Shaping a nanobody against a bacterial BolA protein

A phenylalanine on a helix is the lone aromatic residue in this site on a bacterial BolA family transcriptional regulator. It shares the surface with several leucines, a glutamate and polar loop residues. The binder is a 124-residue nanobody. Every structure and every effect on binding described here is computed, not measured.

Target sequence: MSLENKIIQQLQQFSPIHLRVDNESDMHAGPPNRETHFRVEMVAEAFQGLSRVGRHQLIYGLFGDDFQAGLHALSLHLYAPDEWQGHAPQSPQCAGNH

Starting nanobody: QVQLVESVGGLVQPGDSLRLSCAASGPLSGVLAFAWFRQVPGKEREFVSHILRGGFANYADSVEGRFTISRDSAKRTVYLQMNTLAPEDTAAYYCAARSGGGGSFSSDSGYNSWGQGTLVTVSS

Numbering runs sequentially along each chain, not by an antibody scheme. At the start, the binder's L32 in CDR1 rests on target F14, while L52 and F56 in CDR2 meet target L50 and G54, respectively. In CDR3, G101, G103 and S104 hydrogen-bond to the target backbone at Q13, A46 and Q48, and F105 lies against target F14, A46, L50 and L58. Each round makes swaps in the best binder so far, called the parent sequence, and is compared with it.

What do L52->I in CDR2 and G102->R in CDR3 do together? Predicted affinity rises, and both enter the parent sequence. I52 keeps target L50 and adds L58. Where glycine only grazed the target, R102 lies against S15 and E45 and forms a backbone hydrogen bond with A46, as binder G103 loses its own. Arginine plausibly suits the acidic E45, but this round cannot divide the credit.

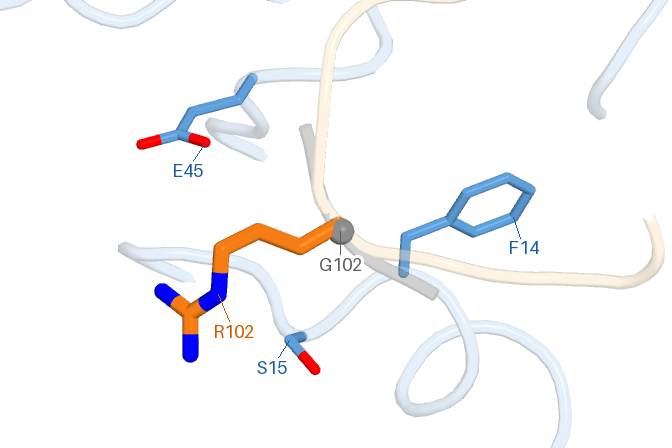
G102->R beside target F14, S15 and E45, with the old side chain gray, the new one orange and target residues blue. Only one of the repeated predictions is pictured each time, with dashes for its possible hydrogen bonds; a bond that most other predictions lack is treated as absent in the text.

How does R102->M fare? It comes out behind in the prediction. Methionine keeps target S15 but gives up E45 and the bond to A46. New contacts from binder I52 and R53 to target G54 and G61 apparently do not compensate, suggesting that a long side chain alone is not enough.

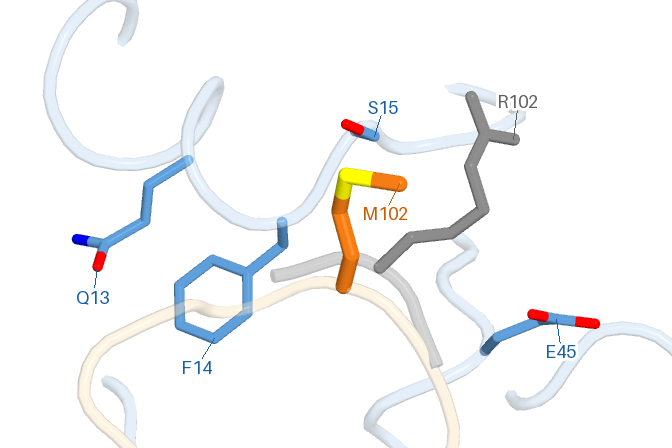
R102->M beside target F14, S15 and E45.

What about S99->T in CDR3? Predicted affinity falls. Serine has no lasting target contact, and threonine only brushes target Q13. Binder R102 loses its backbone bond to target A46, so the added methyl group may disturb the loop's shape.

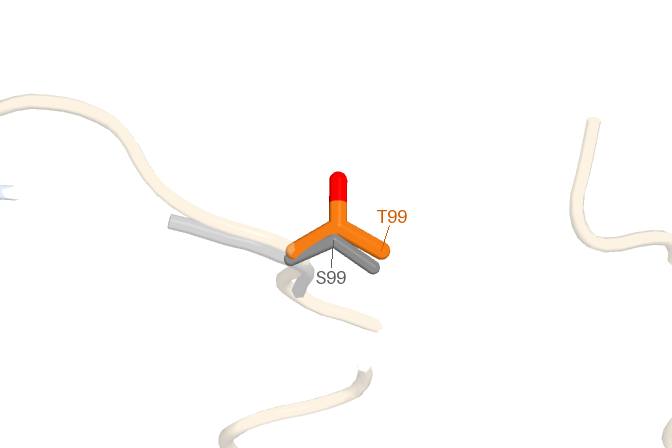
S99->T, with no target residue near enough to be drawn.

What follows from L32->H with S104->F? Predicted affinity falls steeply. In the parent sequence, L32 covers target F14 and S104 skims target E45, A46 and Q48. The variant cannot be placed reliably on the target, and neither swap can be blamed alone.

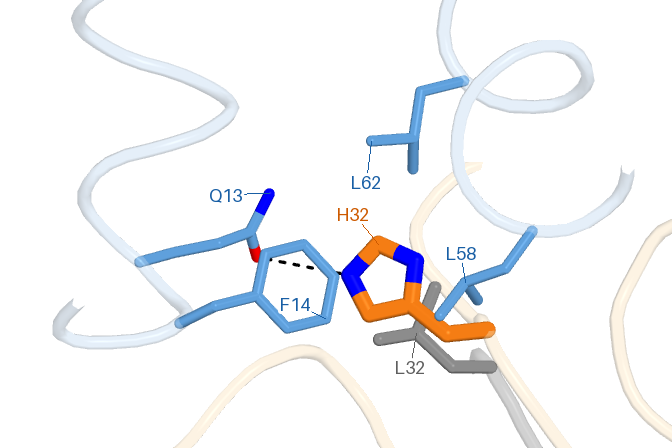
L32->H beside target F14, L58 and L62.

How does the binder respond to F56->R? It comes out far behind in the prediction, with no dependable bound arrangement. The phenyl ring rests on target G54, whose lack of a side chain leaves the helix backbone exposed. A flexible, charged arginine probably covers that patch poorly.

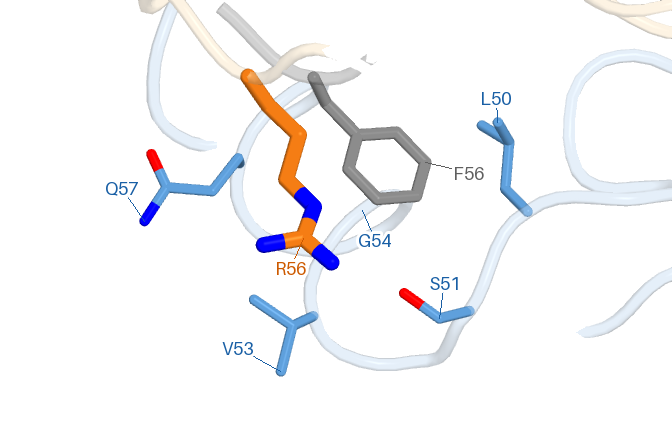
F56->R beside target V53, G54 and Q57.

What does G103->S do in CDR3? Predicted affinity rises, and the swap is kept. Like glycine, serine only grazes target E45 and A46, so its own contacts do not explain the gain. Binder L32 now reaches target L62, which may reflect a small shift in how the nanobody sits.

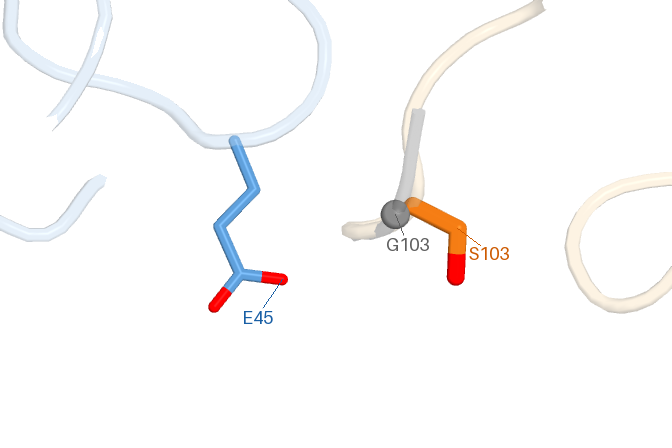
G103->S beside target E45.

What happens when R102->G restores the starting residue? Predicted affinity falls sharply. Close contact with target S15 and E45 fades and the A46 bond disappears, while binder L32 and F105 lose target L62 and F14, respectively. This single swap shows that the arginine matters in the prediction, perhaps by steadying the wider interface.

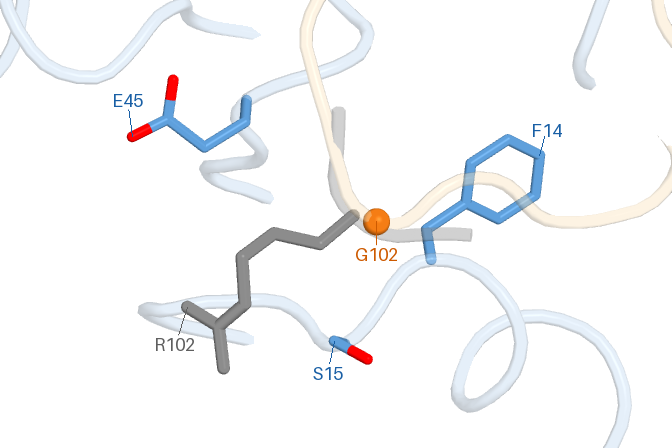
R102->G beside target F14, S15 and E45.

Where do F56->T and R102->H leave the design? It lands far behind in the prediction, without a trustworthy model of the complex. The pair removes both the ring on target G54 and the arginine beside target E45, and either loss could contribute.

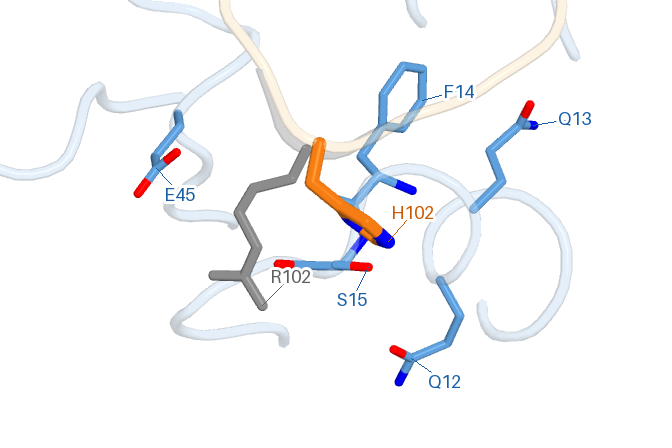
R102->H laid onto the parent's pose, beside target F14, S15 and E45.

What is the effect of I52->F? It comes out ahead in the prediction and joins the parent sequence. F52 keeps target L50 and L58 and adds G54. Binder F56 spreads onto target V53 and Q57, though binder L32 loses a contact with target L58. The larger ring seems to fill this mostly nonpolar patch more completely.

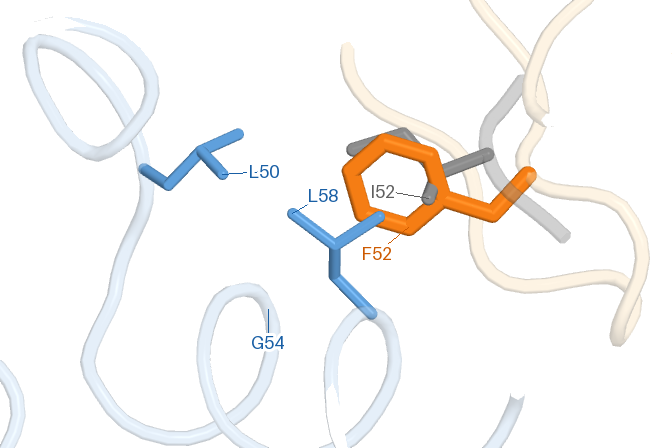
I52->F beside target L50, G54 and L58.

How does L32->V compare? Predicted affinity is about level, so the parent sequence keeps leucine. Valine touches the same target F14 and L62, and binder G100 gains a backbone hydrogen bond to target Q13. A smaller aliphatic group appears sufficient here.

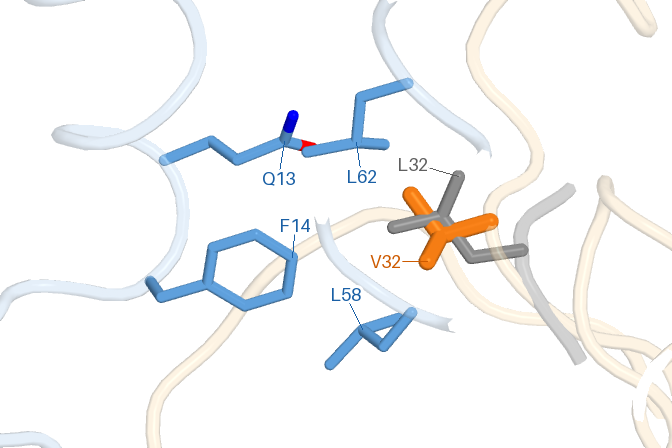
L32->V beside target Q13, F14 and L62.

What comes of pairing L32->H with F52->W? Predicted affinity falls a long way, and no convincing complex emerges. Histidine may be too polar for target F14 and L62, or tryptophan too bulky against target L50, G54 and L58. The effects cannot be separated.

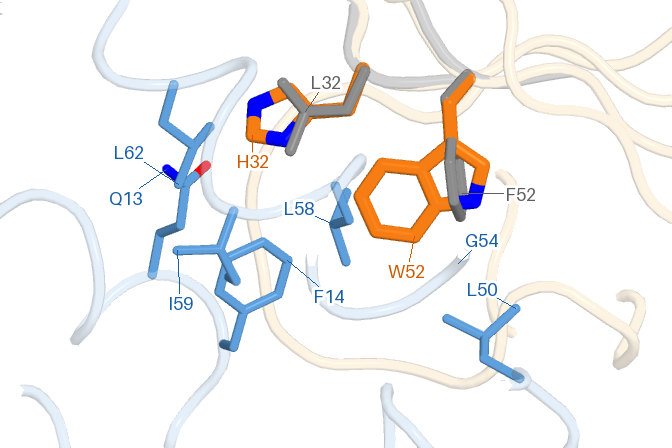
F52->W and L32->H laid onto the parent's pose, beside target F14, L50, G54, L58 and L62.

What does F105->R bring to CDR3? The variant comes out far behind in the prediction, its placement uncertain. F105 sits against target F14, A46 and L58, a hydrophobic cluster where burying a charge would probably be costly.

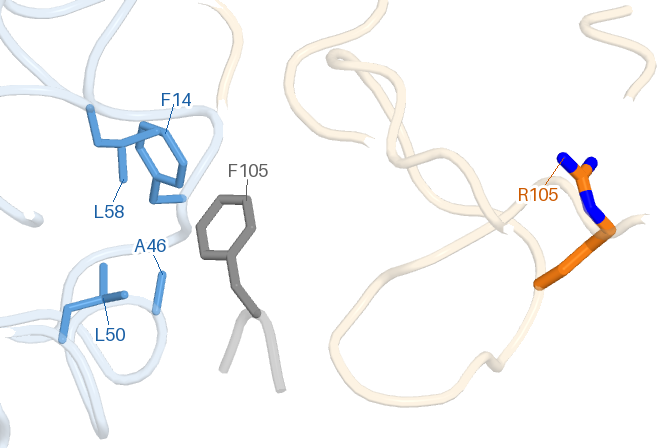
F105->R laid onto the parent's pose, beside target F14, A46, L50 and L58.

How do F56->M and S104->I perform together? Predicted affinity falls heavily. M56 retains target V53, G54 and Q57, while I104 rests on target Q48 without serine's hydrogen bond. Binder G100 and F105 even gain contacts with target Q13 and L50. Losing the ring or that bond may matter, but the contacts do not explain so large a drop.

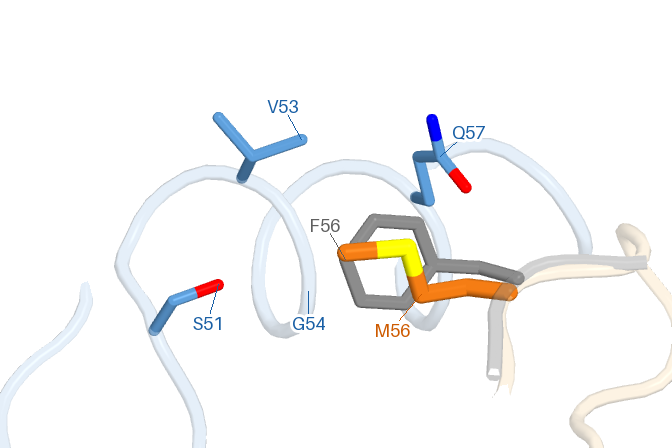
F56->M beside target V53, G54 and Q57.

What about R102->K with F105->L? The pair ends up far behind in the prediction, with no reliable binding geometry. In the parent sequence, R102 now makes a salt bridge with target E45, and F105 lies on target F14, A46 and L58. Charge and hydrophobic character survive the swaps, so shape probably matters at one or both positions.

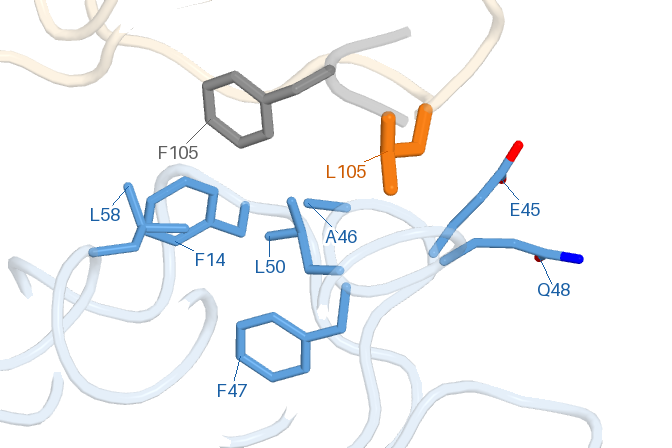
F105->L laid onto the parent's pose, beside target F14, A46, L50 and L58.

What results from F52->D and R102->V? Predicted affinity falls greatly, and the model cannot settle the binder on the target. Aspartate would put a charge near target L50 and L58, while valine cannot form the salt bridge with target E45. Both are plausible causes.

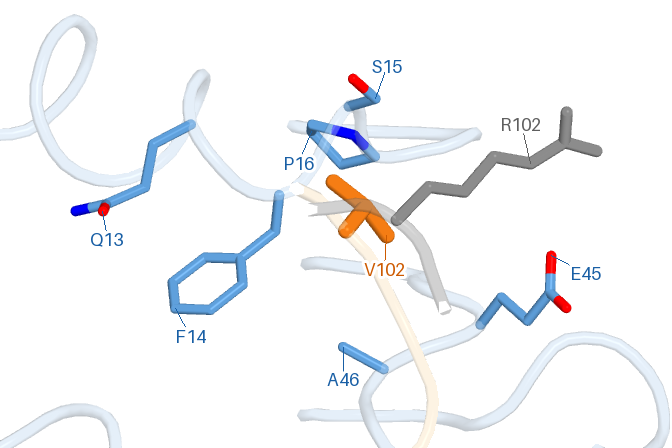
R102->V laid onto the parent's pose, beside target S15, E45 and A46.

How does F56->W fare alongside G101->D? This variant comes out far behind in the prediction and has no credible docked structure. Tryptophan might crowd target V53, G54 and Q57, or aspartate might upset the backbone bond between binder G101 and target Q13.

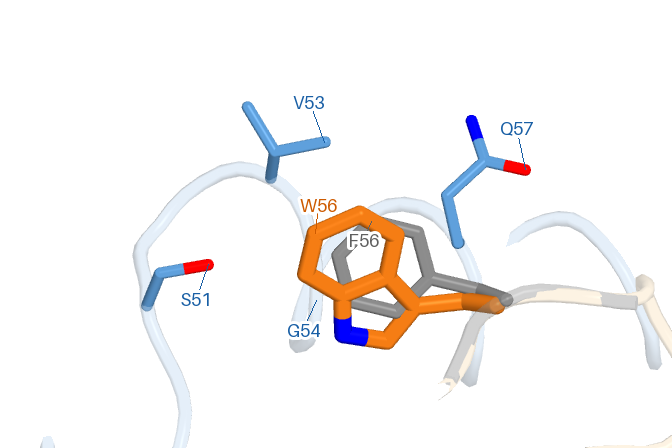
F56->W laid onto the parent's pose, beside target V53, G54 and Q57.

What changes with S104->Y? The prediction is roughly a tie, and serine stays. Tyrosine trades the hydrogen bond to the backbone of target Q48 for contact with target E45, A46 and Q48, apparently an even exchange.

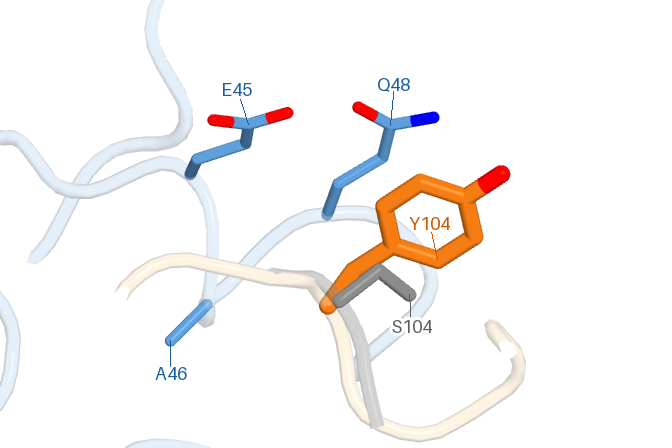
S104->Y beside target E45, A46 and Q48.

How does CDR3 take G101->L? Predicted affinity falls steeply, leaving the bound position in doubt. Glycine makes a backbone hydrogen bond with target Q13, and that close approach may require its small size or unusual flexibility.

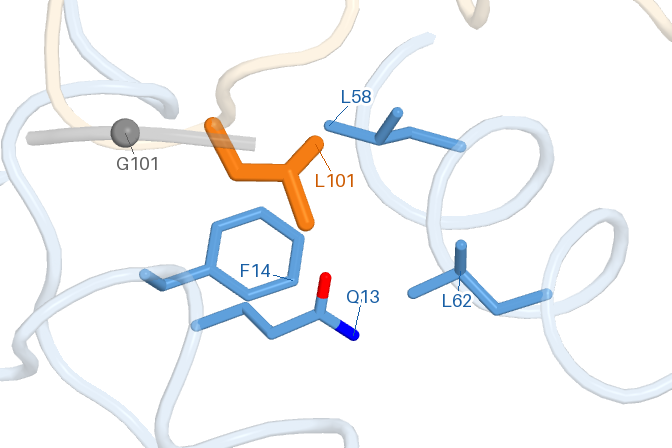
G101->L beside target Q13, F14, L58 and L62.

What does F56->Q do? It comes out far behind in the prediction. Glutamine keeps target Q57 but loses V53 and G54, suggesting that a polar, flexible chain cannot stand in for a flat ring on this helix.

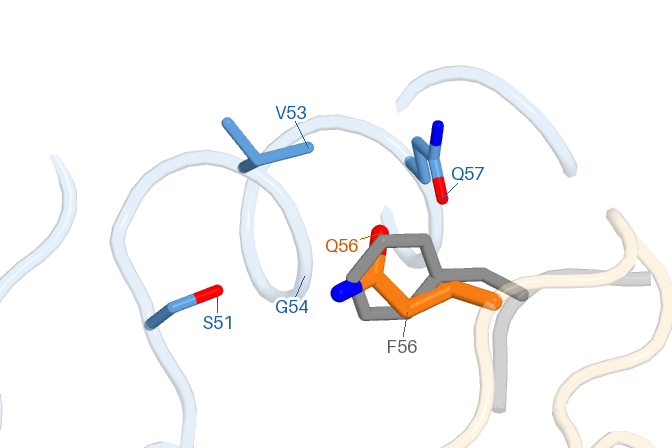
F56->Q beside target V53, G54 and Q57.

The best design overall carries L52->F, reached by way of isoleucine, together with G102->R and G103->S. It comes out far ahead of the start in the prediction, and its interface is modelled with confidence.

Final nanobody: QVQLVESVGGLVQPGDSLRLSCAASGPLSGVLAFAWFRQVPGKEREFVSHIFRGGFANYADSVEGRFTISRDSAKRTVYLQMNTLAPEDTAAYYCAARSGGRSSFSSDSGYNSWGQGTLVTVSS

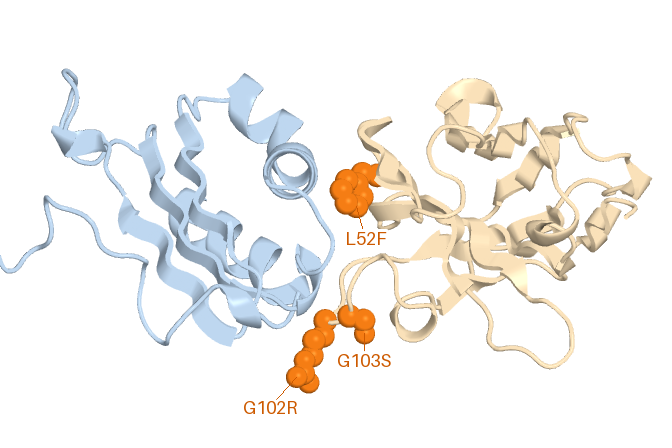
The whole final complex, with the target pale blue, the binder pale orange and side chains that differ from the start as orange spheres.

Against this target, the predictions favor nonpolar side chains over the helices. Phenylalanines carry much of that contact: binder F52 on target L50, G54 and L58, binder F56 on target V53, G54 and Q57, and binder F105 on target F14, A46 and L58. Leucine or valine serves at binder position 32, against target F14 and L62.

In CDR3, they favor glycine at 101 for the backbone bond to target Q13, and arginine at 102 for the salt bridge to target E45 and the backbone bond to A46. Serine is preferred to threonine at binder position 99 and to glycine at 103, while 104 accepts serine or tyrosine. The swaps to avoid are arginine or glutamine at 56, arginine at 105, leucine at 101, and methionine or glycine at 102. Histidine at 32, aspartate at 52 and tryptophan at 52 or 56 also look risky for predicted affinity, though each appears only alongside another swap.